Antibody Fv mutants against a bacterial deazaflavin-dependent oxidoreductase

The target is a deazaflavin-dependent oxidoreductase of the nitroreductase family: MSEQQDFNRSVIEEFRANGGRVGGPLAGAELVLVTHTGARTGRTLTTPLGHFRVGDEVVVVAANRGSARHPSWYHNLVANPSVTVEDGESTYAATAVVAQGAERARLWEAIAGSRPFFRDFQEKAGAREIPVVVLRRT

Starting Fv, with VH and VL each numbered sequentially: VH: QVQLQESGPGLVKPSQTLSLTCSFSGFSLSSDYTSVGWIRQPSGKGLEWLAHILLFGYTDYNPSLKSRLTISKDTSKNQVSLKITSVTAADTAVYFCAHMTYPTSGYAYWGQGTLVTVSS VL: DIQMTQSTSSLSASVGDRVTITCRASQSVGNRLNWYQQKPGKAVKLLIYYASSLQSGVPSRFSGSGSGTDYTLTISSLQQEDFATYFCQQSRSVPFTFGQGTKLEIK

In silico complex, binder last:
């Protein structure tokens, strides 16, 4: 089992036991859990993601720490946009919608304005435009 | 091989801004599940947590000082900086930076500390 | 804020003694409880994390126990190099508060 998988399992367990709050090196991060379907495997996966609220919308950013490659969860959401979201103590169904054009630009500026390190991630990512994904409650 | 080292001004006059730098090696704030925190210790007293900066640039501050504190990072230089505005004699302390990471979830690596004295 | 209380500020003991240091949190910290050792003029050293996990390179005579709000650091057979100040700290939620410290002195 990879170090990333061990870390994600630990975060998920703490999130669920503590009403969405996680301590230690992630204390202060605003997280959701997104349960999604592997695009290649069909397996159900749960991934802890940092989220942002812009107006009434819950938004996740596929920064992948500035990698030139999209994270696997992004590919999964494109392939199968029906997801389950855990946010605090709430659990709900949602549709993942990749923001485009002016909507993407608006969301990006709201997020990167409050979290300037996303501009550093975009610079590091080079030609890969970092996706902005809205989790729209169904 | 994780190492951290603080640098600071040594002496600062009241009402000025105290600037501290933590230089580190052996980990990355842009690619690891990690944080760098600042802790201070006045002479003969306990440890007071001040602030931290995480992956994705999340920051949190001790509420008792938060209007005076700013933490920032320069990932290209492997540095984290702390500024404290409007200092008084109460800010005289040894200042430490420290590294918290999965799986320890405690501050496993500390710098040696740097003394800052606030005096007219 | 979660307050951390070490009710004993200093403790005298002899080499070979079993020593117990306690720490109480004002609310549950979910086992995110760490123990540190500090000697004068030295960097702070992590001993125990996650309430009971021994940090790499720390002698096995150190152990941690407890849950919820009540936590204990035990040194099973005190050595000369163990005379220091010991701090507990919660890392459940910010600010990551420390106990006041317990100074362990030679009897």
């Amino acid at each position: 089992m990879s170090e990333q998988q061990d870390f994600n399992r630990s975060v998920i367990e703490e999130f669920r036991a503590n009403g969405g709050r996680v301590g230690g090196p992630l204390a202060g991060a605003e997280l959701v859990l997104v349960t999604h379907t592997g695009a290649r495997t069909g397996r159900t996966l749960t991934t802890p993601l940092g989220h942002f609220r812009v107006g009434d919308e819950v938004v996740v950013v596929a920064a992948n720490r500035g990698s030139a490659r999209h994270p696997s969860w992004y590919h999964n959401l494109v392939a199968n946009p029906s997801v389950t979201v855990e946010d605090g103590e709430s659990t709900y169904a949602a549709t993942a919608v990749v923001a485009q054009g002016a909507e993407r630009a608006r969301l990006w500026e709201a997020i990167a304005g409050s979290r300037p390190f996303f501009r550093d991630f975009q610079e590091k990512a080079g030609a890969r435009e970092i996706p902005v994904v809205v989790l729209r409650r169904t | 091989q994780v190492q951290l080292q603080e640098s600071g001004p040594g002496l600062v006059k009241p009402s000025q801004t105290l600037s501290l730098t933590c230089s580190f090696s052996g980990f990355s704030l842009s690619s690891d599940y990690t944080s760098v925190g600042w802790i201070r210790q006045p002479s003969g007293k306990g440890l007071e947590w001040l602030a931290h900066i995480l992956l994705f640039g999340y920051t949190d501050y001790n509420p008792s000082l938060k209007s005076r504190l700013t933490i920032s990072k320069d990932t290209s230089k492997n540095q984290v900086s702390l500024k404290i505005t409007s200092v008084t004699a109460a800010d005289t302390a040894v200042y430490f930076c420290a590294h918290m990471t999965y799986p320890t979830s405690g501050y496993a690596y500390w710098g040696q500390g740097t003394l800052v004295t606030v005096s007219s | 804020d979660i307050q951390m209380t070490q009710s004993t500020s200093s403790l005298s003991a002899s080499v070979g003694d079993r020593v117990t240091i306690t720490c109480r949190a004002s609310q549950s910290v979910g086992n995110r409880l760490n123990w540190y050792q500090q000697k004068p003029g030295k960097a702070v050293k992590l001993l125990i994390y996650y309430a009971s996990s021994l940090q790499s390179g720390v002698p096995s005579r150190f152990s941690g126990s407890g849950s919820g709000t009540d936590y204990t650091l035990t040194i099973s057979s005190l050595q000369q190099e163990d005379f220091a100040t010991y701090f507990c700290q919660q890392s459940r939620s910010v600010p990551f508060t420390f106990g006041q410290g317990t100074k362990l002195e030679i009897k």

Every structure here, like every gain or loss in binding, is a computational estimate rather than a measurement.

Problem 1. VH His52 hydrogen-bonds to the backbone of target Ala27, and VH Ser105 grazes target Gly24 and Pro25. What does VH His52Tyr/Ser105Tyr do?

Solution. Computed binding goes down sharply, and no reliable pose emerges. Either tyrosine may crowd this target loop. The starting Fv remains the parent sequence.

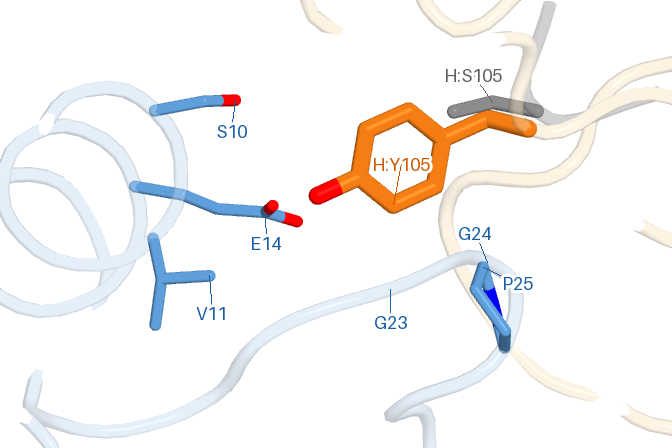
VH Ser105Tyr near target Gly24 and Pro25, with the old side chain gray, the new one orange and target residues blue. Only one of the repeated predictions is pictured each time, with dashes for its possible hydrogen bonds; the text goes by what most predictions agree on, which may be fewer bonds.

Problem 2. VH Leu55 has no steady contact, while VH Tyr102 rests against target Phe7. How does VH Leu55Glu/Tyr102Val fare?

Solution. The calculation strongly disfavors it and cannot place it confidently. Lost aromatic packing is a plausible cause, though the added charge may also matter.

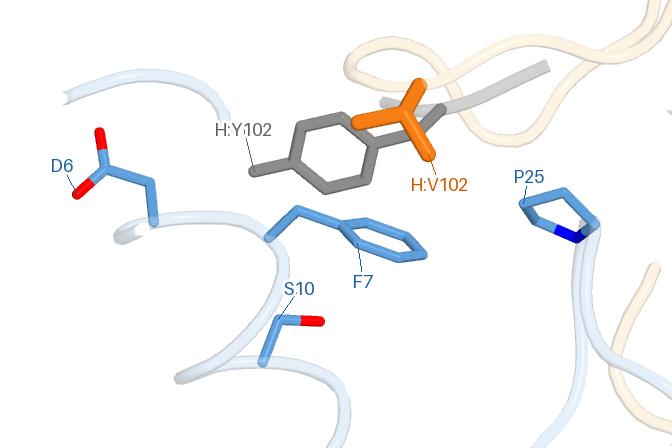
VH Tyr102Val near target Phe7 and Pro25.

Problem 3. VH Asp60 brushes target Ala27 and Gly28, and VL Ser91 shares a backbone hydrogen bond with target Gly24. What follows from VH Asp60Leu/VL Ser91Arg?

Solution. The mutant is far inferior by the score and has no dependable pose. Arginine may be too bulky where the backbones meet.

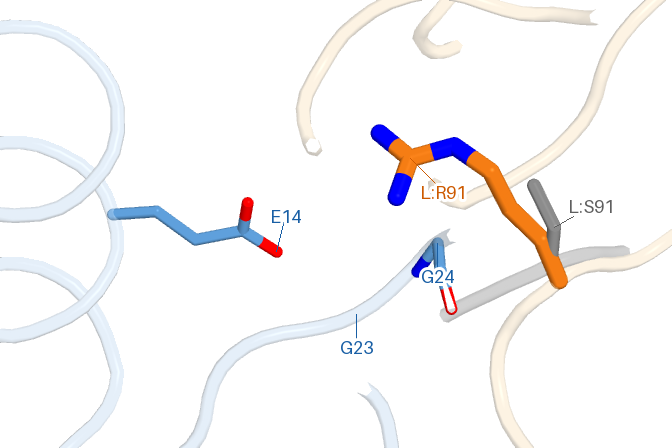
VL Ser91Arg near target Glu14, Gly23 and Gly24.

Problem 4. VH Tyr33 hydrogen-bonds to target Gln4 and lies against it and Phe7, while VH Gly57 scarcely reaches target Phe117. What about VH Tyr33Arg/Gly57Met?

Solution. Computed binding goes up, and this becomes the parent sequence. VH Arg33 still meets target Phe7, VH Met57 packs against target Phe117, and VH Tyr58 gains a hydrogen bond to the target's Glu30 backbone. Added nonpolar contact may help, as may a positive charge near acidic target residues.

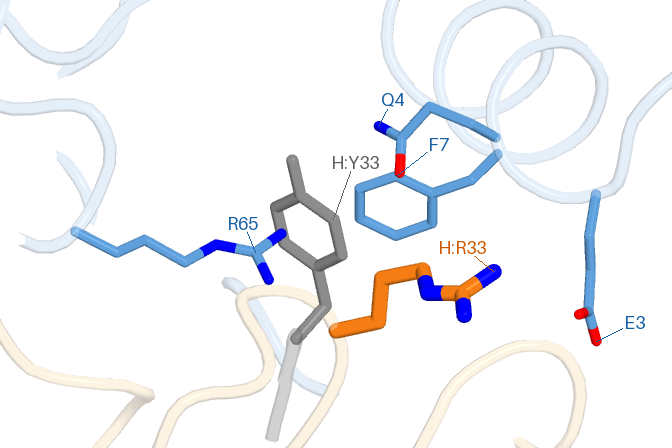
VH Tyr33Arg near target Glu3, Gln4 and Phe7.

Problem 5. VH Leu55 lacks a steady partner, and VH Met57 touches target Phe117. How does VH Leu55Tyr/Met57Asp compare?

Solution. It is predicted to be beneficial and is carried forward. In a shifted pose, VH Asp57 forms a salt bridge with target Arg65 and touches target Phe121. VH Tyr55 lies against target Pro25, and its backbone hydrogen-bonds to that residue and target Arg65. These gains seem to outweigh losses such as the VH His52 hydrogen bond.

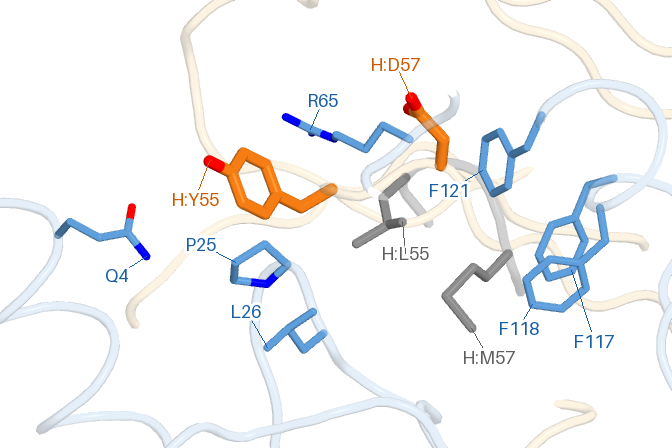
VH Leu55Tyr/Met57Asp near target Pro25, Arg65 and Phe121.

Problem 6. VH Arg33 now pairs with target Glu3 and contacts target Gln4, Phe7 and Pro25. VH Leu54 meets target Leu26 and Ala29. What does VH Arg33Tyr/Leu54Phe do?

Solution. It is predicted to destabilize the complex greatly, leaving no trustworthy pose. Tyrosine cannot keep the salt bridge, but it fits in the starting Fv, so crowding by phenylalanine is also suspect.

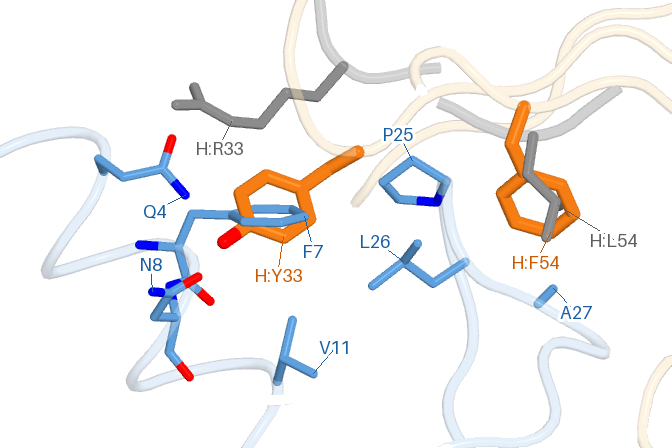
VH Arg33Tyr/Leu54Phe laid onto the parent pose, near target Gln4, Phe7 and Leu26.

Problem 7. VH Thr59 skims target Arg115 and Phe117, while VL Phe96 covers target Ala27 and Gly28. How does VH Thr59Tyr/VL Phe96Ile fare?

Solution. The calculation disfavors it. VH Tyr59 hydrogen-bonds to the target's Asp120 and Phe117 backbone, but VL Ile96 hardly reaches target Ala27, and VH Asp57 loses its salt bridge. The new bonds apparently fail to repay these losses.

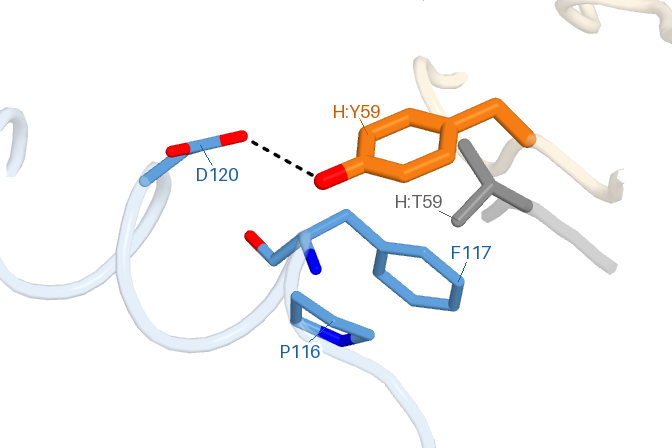
VH Thr59Tyr near target Phe117 and Asp120.

Problem 8. VH Asp57 pairs with target Arg65, and VH Tyr58 sits among target Phe52, Phe117, Phe118 and Phe121. What follows from VH Asp57Gly/Tyr58Lys?

Solution. Far superior by the score, this mutant becomes the parent sequence. The pose shifts, and VH Lys58 hydrogen-bonds to the target's Gly28 backbone and lies against target Glu30 and Arg115. VH Gly57 makes little contact, while VH Asp32 takes over the salt bridge to target Arg65 and hydrogen-bonds to target Gln4. Glycine's flexibility may permit the rearrangement, and the glutamate may offset repulsion between lysine and arginine.

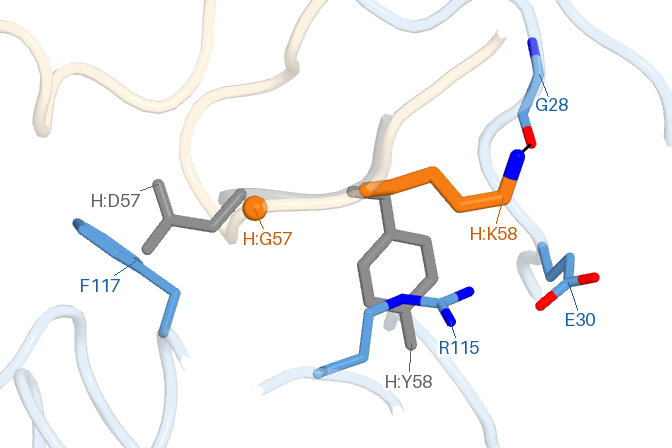
VH Asp57Gly/Tyr58Lys near target Gly28, Glu30 and Arg115, with the old binder laid onto the new pose.

Problem 9. VH Asp60 lightly touches target Ala27 and Gly28, and VH Met100 lies against target Gly24 and Pro25. What about VH Asp60Gln/Met100Ser?

Solution. The pair is predicted to be highly deleterious, with no reliable pose. Small, polar serine probably cannot replace methionine's packing.

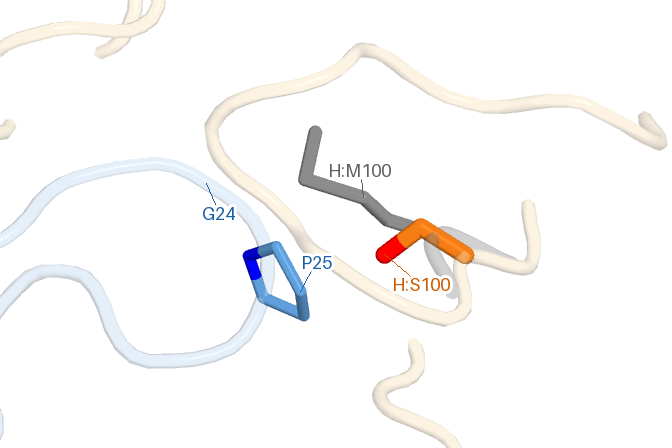
VH Met100Ser laid onto the parent pose, near target Gly24 and Pro25.

Problem 10. VH His52 again hydrogen-bonds to the target's Ala27 backbone, and VH Met100 covers target Gly24 and Pro25. How does VH His52Met/Met100Ser compare?

Solution. Computed binding falls steeply, and the placement is uncertain. Methionine cannot reproduce histidine's hydrogen bond, so two holds on the same loop may be lost.

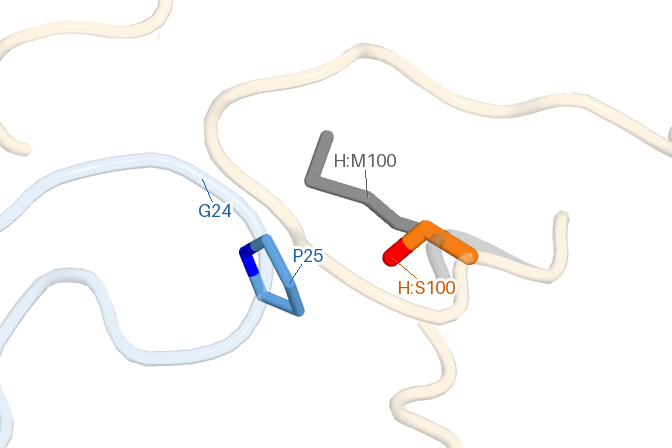
VH Met100Ser beside target Gly24 and Pro25, overlaid on the parent pose.

Problem 11. VH Met100 contacts target Gly24 and Pro25, while VL Arg92 hydrogen-bonds to target Asn18. What does VH Met100Leu/VL Arg92His do?

Solution. It is strongly disfavored by the calculation. Leucine keeps the loop contacts, but histidine, perhaps too short, loses target Asn18. VH Asp32 also loses its hydrogen bond and salt bridge.

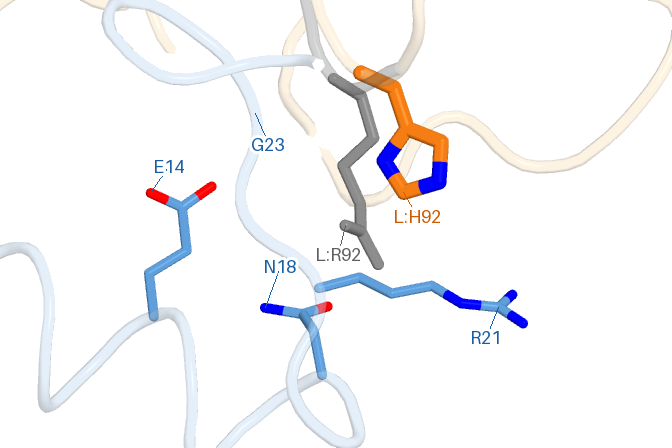
VL Arg92His near target Asn18 and Arg21.

Problem 12. VH Arg33 pairs with target Glu3 and leans on target Phe7, and VH Met100 meets target Gly24 and Pro25. How does VH Arg33Leu/Met100Asp fare?

Solution. By the score it is far inferior. Leucine retains only target Phe7, and aspartate only target Pro25. The lost salt bridge and a charge against a nonpolar surface are both likely costs.

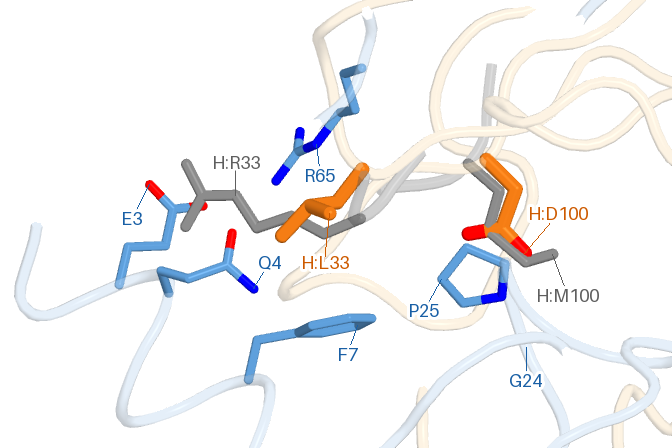
VH Arg33Leu/Met100Asp near target Glu3, Phe7 and Pro25.

Problem 13. VH Met100 rests on target Gly24 and Pro25, and VL Val94 on target Ala27. What follows from VH Met100Leu/VL Val94Met?

Solution. Computed binding goes far down. Both new residues keep the old partners, so their contacts do not explain the drop. VH Asp32 loses its bonds to target Gln4 and Arg65, suggesting an indirect effect of side-chain shape.

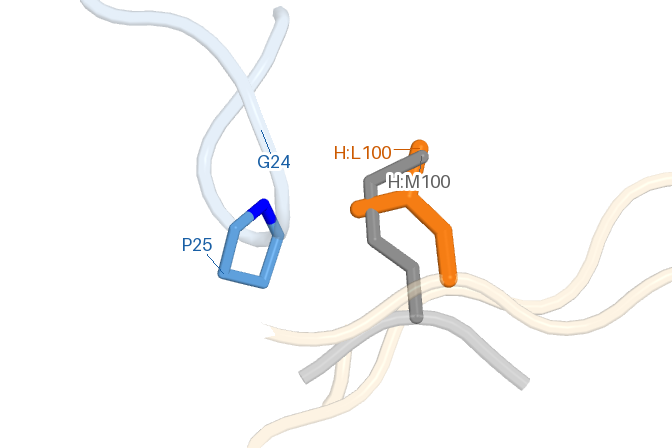
VH Met100Leu near target Gly24 and Pro25.

Problem 14. VH Met100 touches target Gly24 and Pro25. VL Arg32 forms a salt bridge with target Glu14 and lies along target Gly23 and Gly24. What about VH Met100Val/VL Arg32Lys?

Solution. These mutations are predicted to destabilize the complex severely. Valine keeps the loop contacts and lysine the salt bridge, but lysine misses target Gly24. Elsewhere, VH Arg33 parts from target Glu3, which may contribute.

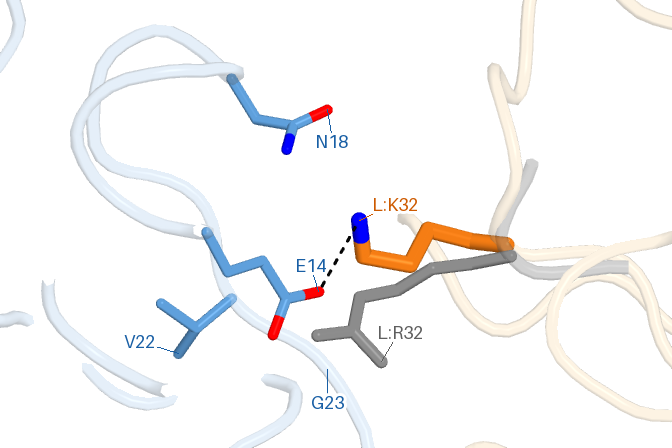
VL Arg32Lys near target Glu14 and Gly23, with the old binder laid onto the new pose.

Problem 15. VH Tyr102 packs against target Glu3 and Phe7, while VH Ser105 grazes target Gly24 and Pro25. How does VH Tyr102Arg/Ser105Thr compare?

Solution. It is predicted to be deleterious. Arginine keeps target Phe7 and hydrogen-bonds to target Gln4, and threonine meets target Pro25. However, VH Asp32 loses its own bond to that glutamine, so the polar gain may be merely an exchange.

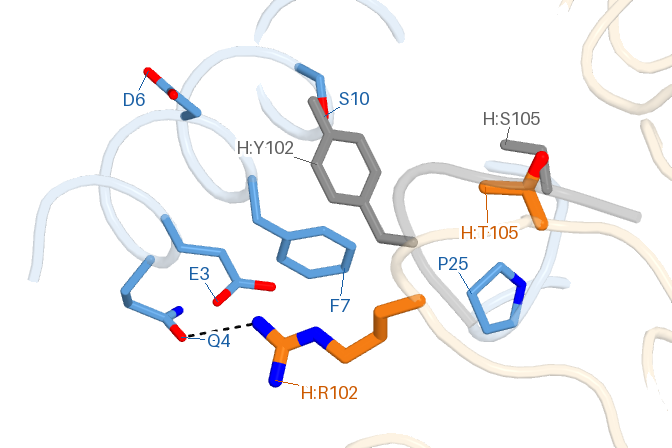
VH Tyr102Arg/Ser105Thr near target Gln4, Phe7 and Pro25.

Problem 16. VH Tyr55 rests on target Leu26, and VL Arg32 pairs with target Glu14. What does VH Tyr55Val/VL Arg32Tyr do?

Solution. Computed binding goes down. Valine loses target Leu26, and VL Tyr32 offers target Glu14 a hydrogen bond in place of a salt bridge. Reduced packing and weaker charge attraction could each contribute.

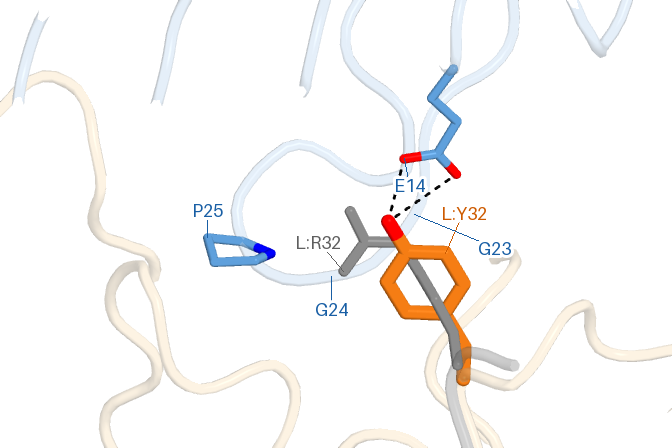
VL Arg32Tyr near target Glu14, Gly23 and Gly24.

The best design is mutant 8, far superior to the start by the score and differing from it by VH Tyr33Arg/Leu55Tyr/Tyr58Lys: VH: QVQLQESGPGLVKPSQTLSLTCSFSGFSLSSDRTSVGWIRQPSGKGLEWLAHILYFGKTDYNPSLKSRLTISKDTSKNQVSLKITSVTAADTAVYFCAHMTYPTSGYAYWGQGTLVTVSS VL: DIQMTQSTSSLSASVGDRVTITCRASQSVGNRLNWYQQKPGKAVKLLIYYASSLQSGVPSRFSGSGSGTDYTLTISSLQQEDFATYFCQQSRSVPFTFGQGTKLEIK

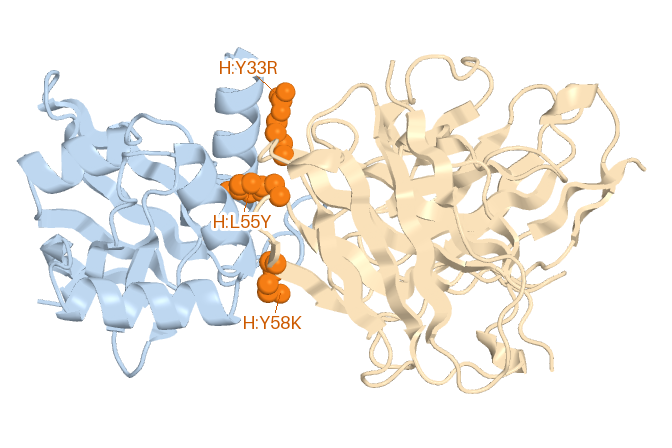
The whole final complex, with the target pale blue, the binder pale orange and side chains that differ from the start as orange spheres.

The predictions favor a close fit around the target loop from Gly23 to Glu30. VH Met100, Leu54 and Tyr55 and VL Val94 and Phe96 supply nonpolar packing, while VH His52, VH Lys58 and VL Ser91 hydrogen-bond to the loop's backbone. Around it, they favor complementary charges: VH Arg33 with target Glu3, VH Asp32 with target Arg65, and VL Arg32 with target Glu14. VL Arg92 provides a long hydrogen-bond donor for target Asn18, and the rings of VH Tyr102 and Phe56 meet target Phe7 and Phe121, respectively.

The calculations disfavor added bulk beside the loop, loss of these polar partners, and every tested mutant that replaces VH Met100, even conservatively. Because the mutations all come in pairs, each single-position preference remains an inference.